Scientist: Our antibody Fv covers a surface of helix, strand and loop on Legionella 2-amino-4-hydroxy-6-hydroxymethyldihydropteridine pyrophosphokinase.

The target sequence is: MILCYLGLGSNLDSPERQLRTAIDALRKLPHSRLIEVASFYRNEAWGKKTQPKFTNTVASLRTRLTPQQLLKHCLEIEQKQKRVRKTRWGARTLDIDILLYGSMKINSTKLTIPHPRMHERDFVLKPLQELLKST

The starting design is: VH: EVQLLESGGGLVQPGGSLRLSCAASGFTFSDYAMSWVRQAPGKGLEWVSTISQNGRSPYDAESVKGRFTISRDNSKNTLYLQMNSLRAEDTAVYYCAKREPVDPDYPWLLILDPWGQGTLVTVSS VL: QSALTQPRSVSGSPGQSVTISCTGTRSDILESVQVSWYQQHPGKAPKVIIYDDSKRPSGVPDRFSGSKSGNTASLTISGLQAEDEADYYCSALIFLFQLFGGGTKVTVL

Structure prediction before any mutation:
């Protein structure tokens, strides 16, 4: 099984509930085993406070799914949680990003791993550091 | 020809403050994220802080968070580390380093290259 | 405690090979990131000698080799020379933050 790290984020009124629902869905992925979930970290929205605050976490997962299959499942989880809510403008129901998939480097039109915007997503780095035991 | 030159180290008492500078030359400074790494005497390397190319995304090690502030002035080609509430365990040689991409297809695959010569900070009563 | 574990020292005679291990101490992180190795001579700044687990920058002799299996990375110095006496650090650069091993002193006998 390949060790993966997934970033999860939500900025709805109950973002922790959205994250817990997504984590439960990740536990049910085929050919996979959820290993660990970091604490939930709340951060300020960028710039003026015209958006709800984001809540973020990172989960580690061992899987036999290919990167493309894992992406497909993550997108399906995101979509199911969007259909449950008729979303308010500017709210993000759920984002799931594949941060790392083993030591693989993938740069295709549909998938880039390591995730190319981690340099711009500081709010997932704290939960990632927690799982890496680097603090 | 790429050069990084640290300055501003010295002797300071616990609880004091110090500001380190790193003058960069030989490359387009604003194109690269930068890091501070420190080394206590006789000890290993410890990452301290990183700042994005435009200076808007600092990220600090937990051991220094809230006490140290990384910043940069791209018009002066200079990286800074403001160190406040200094403690004896902050005694180290402080290096600045350029975060160099090693593959244009994978820009997140980075090394620290080059490093400056380092500047010594001593925190002692 | 460092997030990456290295032996404190290794030694060898000129012409021999030495190998330095680097293991994720409390996590299997090296299964999921690339490893770099830095050489530091006394009083000098570190210099990268291996990146992306096994690649050498231009100017680094091919007697330096890197590999990784599971959660353990290795640096091997073959044909050991007196100038190889230095401290060696494994490192994992993870987006904006970086892990270093505790360092290994290589002594040439």
């Amino acid at each position: 099984m390949i060790l993966c790290y997934l970033g999860l984020g939500s900025n709805l009124d109950s973002p922790e509930r959205q994250l817990r629902t997504a984590i439960d869905a990740l536990r049910k992925l085929p050919h996979s085993r959820l290993i660990e979930v970091a604490s939930f970290y709340r951060n300020e929205a960028w710039g003026k406070k015209t958006q709800p605050k984001f809540t973020n976490t990172v989960a580690s997962l061992r899987t036999r799914l290919t990167p493309q299959q894992l992406l497909k499942h993550c997108l399906e989880i995101e979509q199911k949680q969007k259909r449950v809510r008729k979303t308010r403008w500017g709210a993000r129901t759920l984002d799931i990003d594949i941060l790392l998939y083993g030591s693989m480097k993938i740069n295709s039109t549909k998938l880039t791993i390591p995730h190319p915007r981690m340099h711009e997503r500081d709010f997932v780095l704290k939960p990632l550091q927690e799982l890496l035991k680097s603090t | 020809e790429v050069q990084l030159l640290e300055s501003g180290g010295g002797l300071v008492q616990p609880g004091g403050s110090l500001r380190l500078s790193c003058a960069a030359s030989g490359f387009t400074f604003s194109d690269y994220a930068m890091s501070w790494v420190r080394q206590a005497p006789g000890k290993g390397l410890e990452w301290v802080s990183t700042i994005s190319q435009n200076g808007r995304s600092p990220y600090d090690a937990e051991s220094v968070k809230g006490r140290f502030t990384i910043s940069r002035d791209n018009s002066k080609n200079t990286l800074y580390l403001q160190m406040n509430s200094l403690r004896a365990e902050d005694t180290a040689v402080y290096y600045c380093a350029k975060r160099e991409p090693v593959d244009p297809d994978y820009p997140w695959l980075l090394i620290l290259d080059p490093w400056g010569q380092g500047t010594l900070v001593t925190v002692s009563s | 405690q460092s997030a990456l574990t290295q032996p404190r020292s290794v030694s060898g005679s000129p012409g021999q090979s030495v190998t330095i291990s680097c293991t994720g101490t409390r996590s299997d992180i090296l299964e999921s990131v690339q490893v770099s190795w830095y050489q530091q001579h006394p009083g000098k700044a570190p210099k990268v000698i291996i990146y992306d687990d096994s690649k050498r920058p231009s100017g680094v002799p091919d007697r330096f080799s890197g590999s990784k299996s599971g959660n353990t990375a290795s640096l091997t110095i073959s044909g050991l020379q007196a100038e190889d006496e230095a401290d060696y650090y494994c490192s994992a650069l993870i987006f904006l933050f970086q892990l270093f091993g505790g360092g290994t002193k290589v002594t040439v006998l």

What is that surface like?

Colleague: It is a hydrophobic patch around Leu100, Leu125, Leu128 and Leu132, edged by Arg62, Lys105 and Gln129. Binder residues carry HC or LC for heavy or light chain, numbered sequentially along each; all others are the target's. Every structure and binding effect here comes from calculation rather than experiment.

Scientist: Take HC Y59R + HC W108H + LC F95Y. HC Tyr59 touches Leu125 and hydrogen-bonds to Gln129, HC Trp108 lies against Ile113 and Pro114, and LC Phe95 nestles among Leu100, Pro114, Met118, Leu125 and Leu128. What happens?

Colleague: Predicted affinity falls sharply, and no reliable bound structure emerges. Each substitution brings polarity to a hydrophobic contact, which may be the trouble, but their effects cannot be separated.

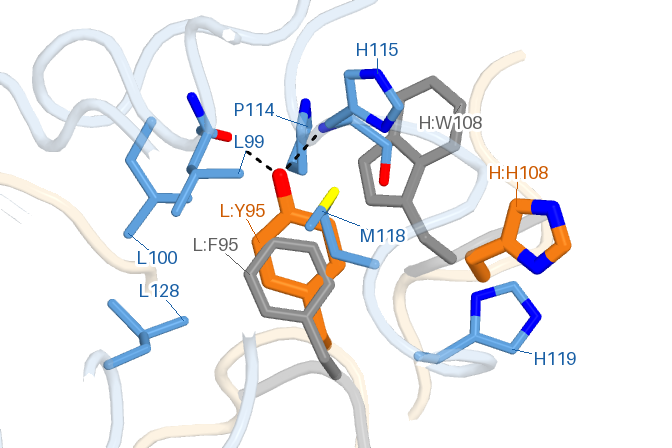
LC F95Y and HC W108H near Leu100, Pro114 and Met118, with old side chains gray, new ones orange and target residues blue. Each close-up shows one of several predicted models, with close polar atoms joined by dashes; some don't hold up in repeat predictions, and the text doesn't count them.

Scientist: What about LC I29V + LC I94V? Both isoleucines rest against Leu132.

Colleague: This mutant is predicted to bind more tightly and becomes the baseline. Both valines still reach Leu132. Slightly smaller branched side chains may fit more comfortably, though the contacts show no clear cause.

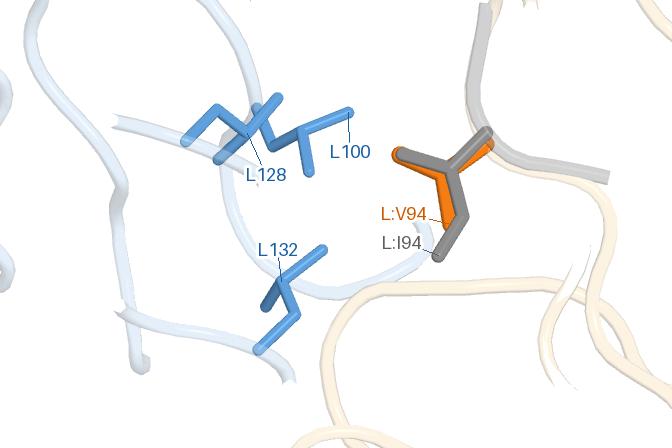
LC I94V beside Leu100, Leu128 and Leu132.

Scientist: In HC Y106W + LC D28N, the tyrosine lies along Lys105 and the aspartate forms a salt bridge with Arg62.

Colleague: The pair is predicted to impair binding. Tryptophan spreads onto Ile106, Asn107 and Pro114, but the neutral asparagine only grazes Leu3 and Arg62, and HC Tyr59 loses its hydrogen bonds to Gln129 and the Lys126 backbone. The polar losses plausibly outweigh the extra packing.

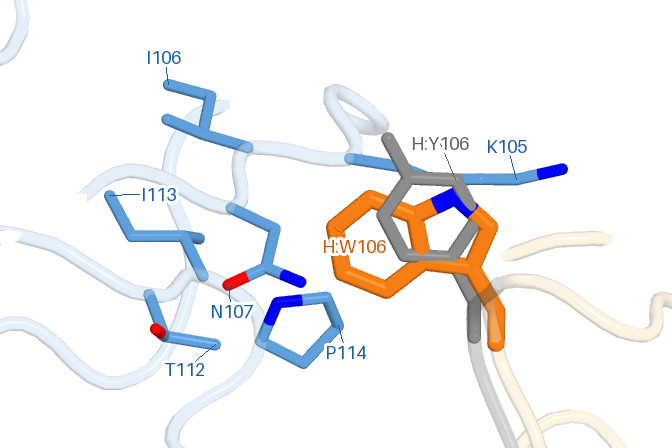
HC Y106W with Lys105, Ile106, Asn107 and Pro114.

Scientist: And LC D28S + LC F95I? That changes the same Arg62 partner, along with the ring lying between Leu99, Leu100, Pro114, Met118 and their neighbours.

Colleague: Predicted affinity falls. Serine offers Arg62 a hydrogen bond but no charge, and isoleucine retains only Leu128, apparently unable to span the hollow as a ring does. The salt bridge from HC Glu62 to Lys126 also disappears.

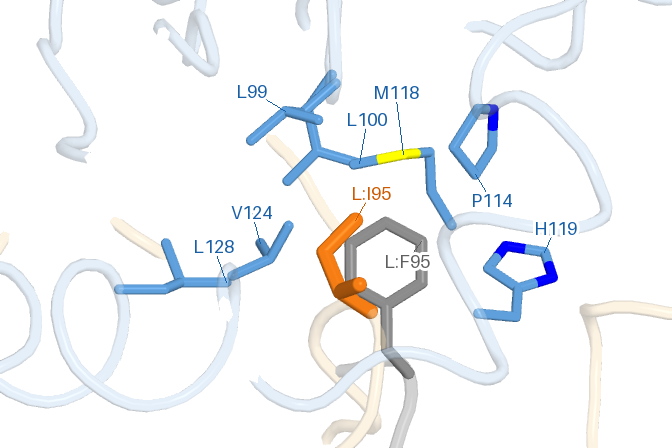
LC F95I among Leu100, Pro114, Met118 and Leu128.

Scientist: How does HC Y106W + HC L109I fare? The tyrosine contacts Lys105, which the leucine just brushes.

Colleague: It is predicted to bind more weakly. Tryptophan adds Ile106 and Asn107, and isoleucine settles against Lys105, while HC Tyr59 loses its bond to the Lys126 backbone. That loss accompanies both tryptophan mutants, so the larger ring may nudge the binder out of position.

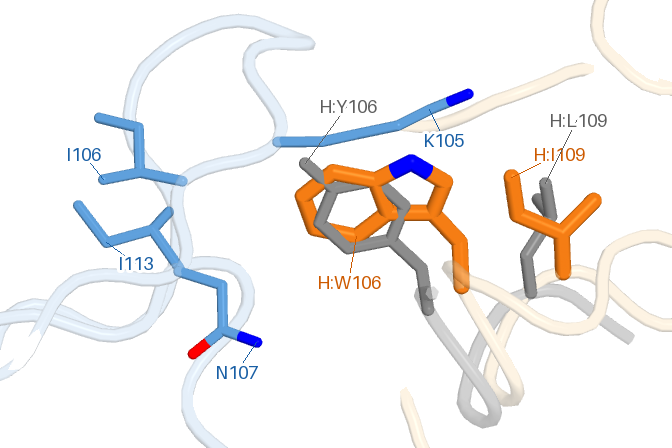
HC Y106W and HC L109I near Lys105, Ile106 and Asn107.

Scientist: Consider HC D105L + HC Y106F + LC S32A. The aspartate hardly reaches Asn107, and the tyrosine sits on Lys105. The serine touches Tyr5, Leu100 and Gly102 and hydrogen-bonds to the Leu3 backbone.

Colleague: Together they are predicted to be advantageous, and all are carried into the baseline. HC Leu105 makes a backbone hydrogen bond to Asn107, HC Phe106 covers Lys105, Ile106 and Asn107, and LC Ala32 keeps only Tyr5. Shedding polar groups may make the interface cheaper to bury, though no single substitution can be credited.

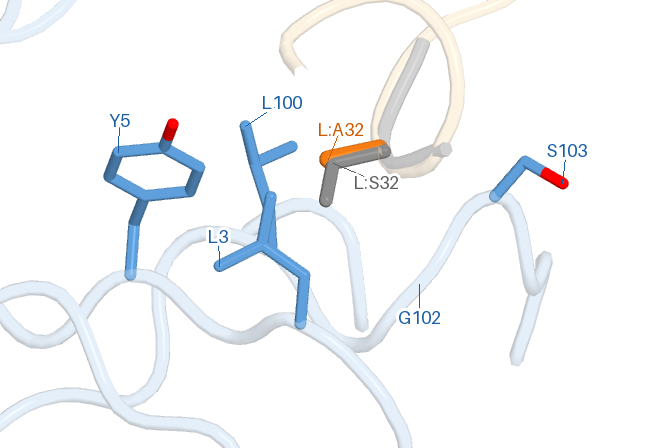
LC S32A with Leu3, Tyr5, Leu100 and Gly102.

Scientist: What of LC E31M + LC F97L? The glutamate touches Leu3, pairs with Arg62 and bonds backbone to backbone with Ser103. The phenylalanine covers Leu128, Gln129 and Leu132.

Colleague: They are predicted to be severely damaging, leaving the binder's placement uncertain. Methionine cannot form a salt bridge, and leucine offers the helix less surface than a ring; either could matter.

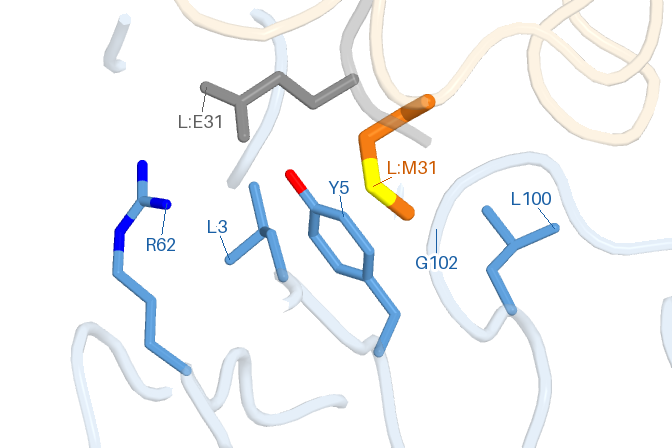
LC E31M near Leu3, Tyr5 and Arg62.

Scientist: LC E31D + LC V94F shortens that Arg62 partner and enlarges the valine on Leu132.

Colleague: Predicted affinity falls steeply. Aspartate preserves the glutamate's contacts, and phenylalanine adds Tyr5 and Leu128, yet LC Asp28 loses Arg62 and HC Leu105 loses Asn107. Crowding by the ring, or a pull from the shorter acid, could be disturbing the fit.

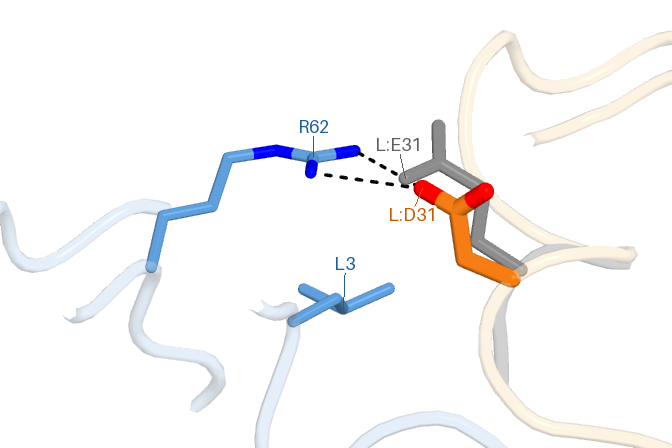
LC E31D beside Leu3 and Arg62.

Scientist: In HC Y59Q + HC F106W, the tyrosine lies over Asp122, Leu125 and Gln129, hydrogen-bonding to Gln129. The phenylalanine covers Lys105 through Asn107.

Colleague: This mutant is predicted to bind far more weakly. Glutamine only skims the helix, probably for want of a broad, flat face. Tryptophan extends to Thr112, Ile113 and Pro114, but again its wider reach brings no predicted net gain.

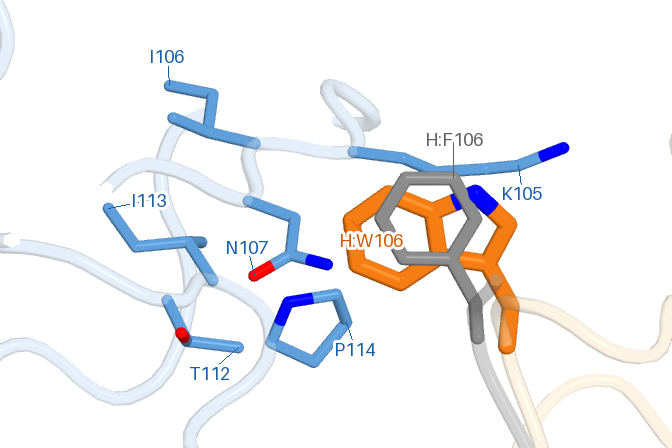
HC F106W with Lys105, Asn107, Ile113 and Pro114.

Scientist: Suppose we make HC Y59W + HC L105R + LC V33F. Besides that helix-bound tyrosine, it replaces the leucine whose backbone bonds to Asn107 and a valine that grazes Leu100 and Ser103.

Colleague: The combination is predicted to impair binding greatly. LC Phe33 meets Leu100, but the binder shifts, and neither the tryptophan nor the arginine holds a lasting contact. LC Phe95 loses Pro114 and LC Phe97 loses Leu128, suggesting that the added bulk unseats existing packing.

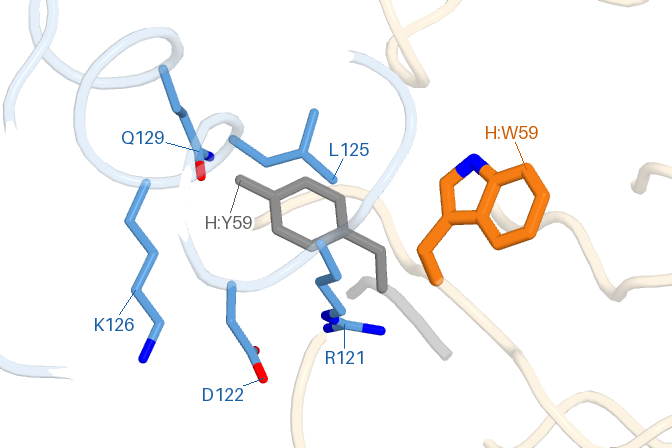
HC Y59W near Asp122, Leu125 and Gln129.

Scientist: What about LC A32Y + LC L96V? The alanine touches Tyr5, and the leucine touches His119 and Leu125.

Colleague: Predicted affinity falls a long way, with no dependable model of the complex. Tyrosine may be too large for a spot that accommodates serine or alanine, and valine may fall short of the helix.

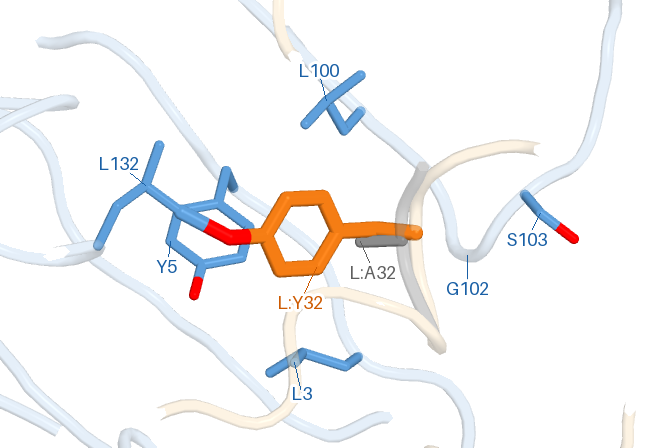
LC A32Y among Leu3, Tyr5, Leu100 and Ser103.

Scientist: Then there is HC F106L + LC D28E + LC F97Y. The old residues contact Lys105 through Asn107, Arg62, and the helix around Leu128, respectively.

Colleague: Conservative as they look, they are predicted to be highly damaging, and the binding geometry is unresolved. A lost ring, a longer acid or a hydroxyl against hydrophobic surface could each contribute.

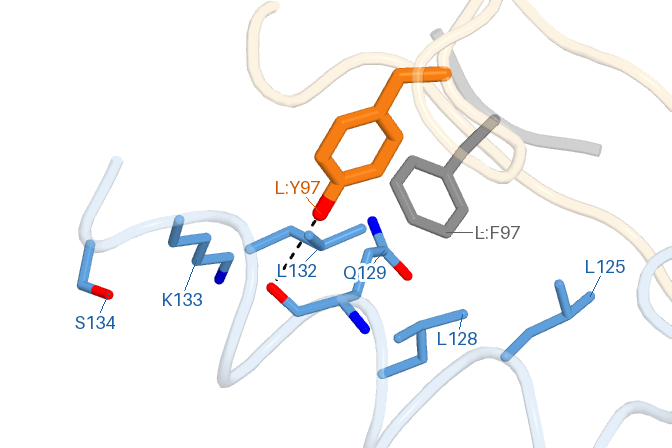
LC F97Y with Leu125, Leu128, Gln129 and Leu132.

Scientist: HC Y59H + LC E31F changes the tyrosine bonded to Gln129 and the glutamate paired with Arg62.

Colleague: That mutant is predicted to bind much more weakly and finds no convincing position on the target. Histidine is smaller than tyrosine, and phenylalanine leaves Arg62 short of an acidic partner, so separate edges of the interface may both suffer.

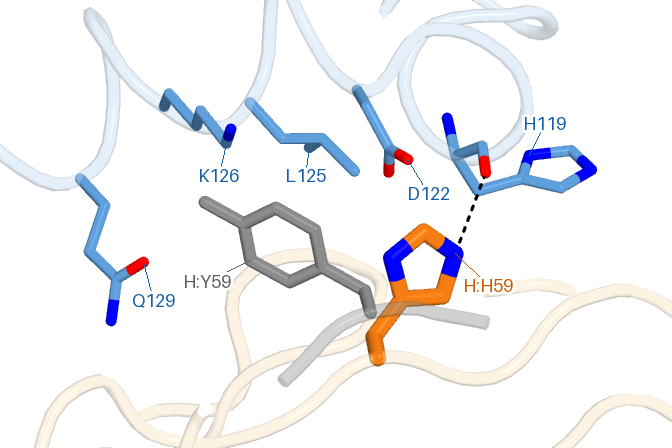
HC Y59H beside Asp122, Leu125 and Gln129.

Scientist: How about HC L109I + LC L93S? The HC leucine now rests on Lys105, while the LC leucine has no stable contact with the target.

Colleague: Predicted affinity rises markedly, making this the baseline. HC Ile109 touches Pro114 as well as Lys105, while LC Ser93 stays off the target. HC Trp108 gains Met118 and a hydrogen bond to the His115 backbone, and HC Ser57 bonds to the His119 backbone, although HC Leu105 lets go of Asn107. The serine may help the loops settle indirectly. The isoleucine also appears in a mutant predicted to bind more weakly, so context seems to matter, and neither substitution is tested alone.

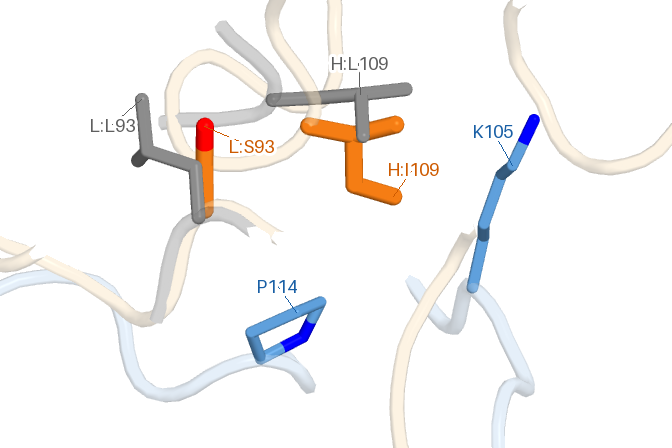
HC L109I and LC L93S, with Lys105 and Pro114.

Scientist: In LC R26Q + LC F95P, the arginine leans on Lys133 and the phenylalanine fills the hollow between Leu100, Pro114, Met118 and Leu128.

Colleague: These are predicted to impair binding severely. Glutamine moves to Ser134 and Thr135, and proline reaches only Met118 and His119. The recently gained HC Ser57 and HC Trp108 hydrogen bonds vanish. An underfilled hollow is a likely cause, and proline may also distort the loop.

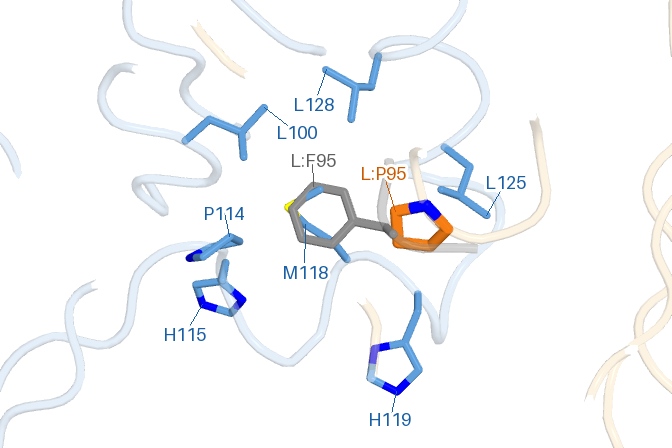
LC F95P among Leu100, Pro114, Met118 and His119.

Scientist: And LC D28K + LC E31Y + LC F97L? Both acids pair with Arg62, and the ring spans Leu125, Leu128, Gln129 and Leu132.

Colleague: Predicted affinity falls drastically, and no trustworthy complex forms in the model. Arg62 would lose both partners and face a positive lysine, while the smaller leucine probably covers less of the helix.

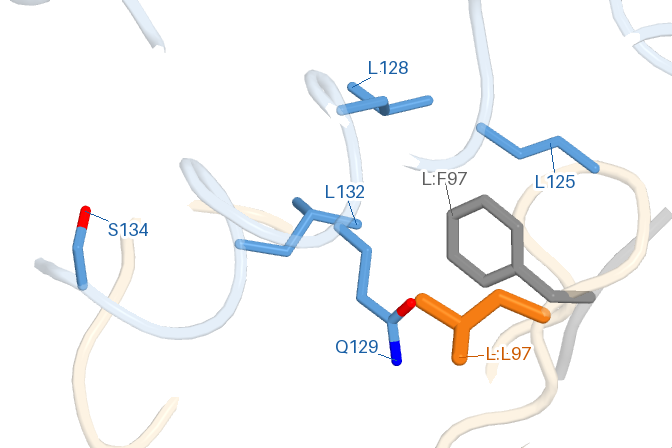
LC F97L with Leu125, Leu128, Gln129 and Leu132.

Scientist: What happens with HC Y59H + LC F95I? The tyrosine lies on the helix, bonded to Gln129 and the Lys126 backbone, and the phenylalanine occupies the hydrophobic hollow.

Colleague: The mutant is predicted to bind far more weakly. Histidine keeps Leu125 and the Gln129 bond but loses Asp122 and Lys126. Isoleucine touches Met118, His119 and Leu125 but misses Leu99, Leu100 and Leu128, and the HC Ser57 and HC Trp108 bonds go too. Both replacements seem too small for these sites.

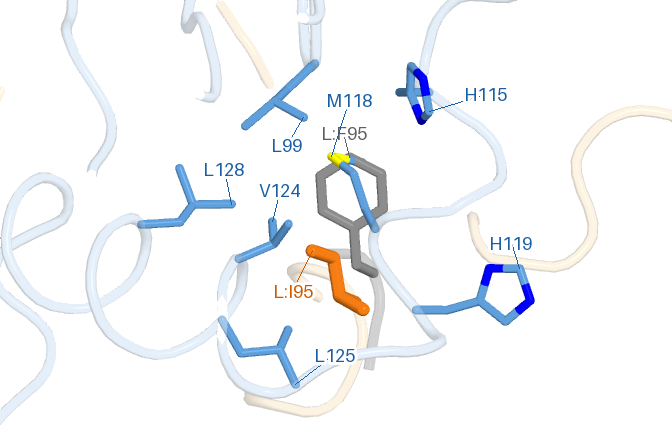
LC F95I with Leu99, Met118, His119 and Leu125.

Scientist: Which design comes out best overall?

Colleague: The one carrying HC D105L + HC Y106F + HC L109I + LC I29V + LC S32A + LC L93S + LC I94V. It is predicted to bind far more tightly than the start, with a confidently modelled interface.

Its sequence is: VH: EVQLLESGGGLVQPGGSLRLSCAASGFTFSDYAMSWVRQAPGKGLEWVSTISQNGRSPYDAESVKGRFTISRDNSKNTLYLQMNSLRAEDTAVYYCAKREPVDPLFPWILILDPWGQGTLVTVSS VL: QSALTQPRSVSGSPGQSVTISCTGTRSDVLEAVQVSWYQQHPGKAPKVIIYDDSKRPSGVPDRFSGSKSGNTASLTISGLQAEDEADYYCSASVFLFQLFGGGTKVTVL

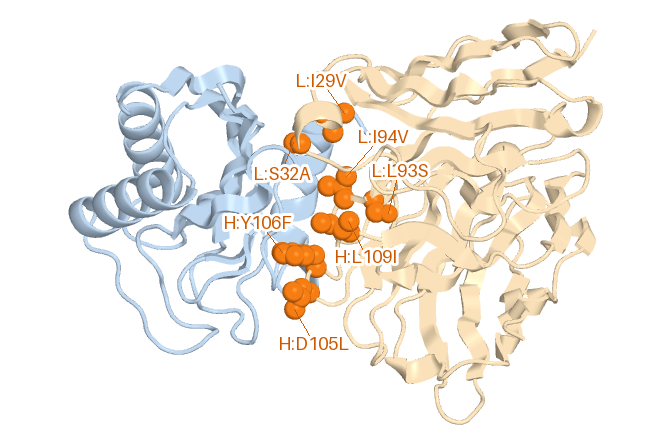
The whole final complex, with the target pale blue, the binder pale orange and side chains that differ from the start as orange spheres.

Scientist: So what does this target want from a binder?

Colleague: The predictions favor aromatic rings on its hydrophobic face: LC Phe95 in the hollow by Leu100 and Met118, LC Phe97 along Leu125 to Leu132, HC Trp108 by Met118 and His119, and HC Tyr59 combining packing with a hydrogen bond to Gln129. They favor acids at LC 28 and LC 31 facing Arg62, compact valines at LC 29 and LC 94 against Leu132, and alanine at LC 32 beside Tyr5. Near Lys105 they favor HC Phe106 and HC Ile109, the latter together with LC Ser93 away from the interface.

They argue against removing those acids, shrinking the central rings or making them more polar, and adding bulk at LC 32, LC 94 or HC 106. Because substitutions always come in combination, these preferences are inferred, but extra contacts at one position repeatedly bring no predicted benefit when others are lost elsewhere.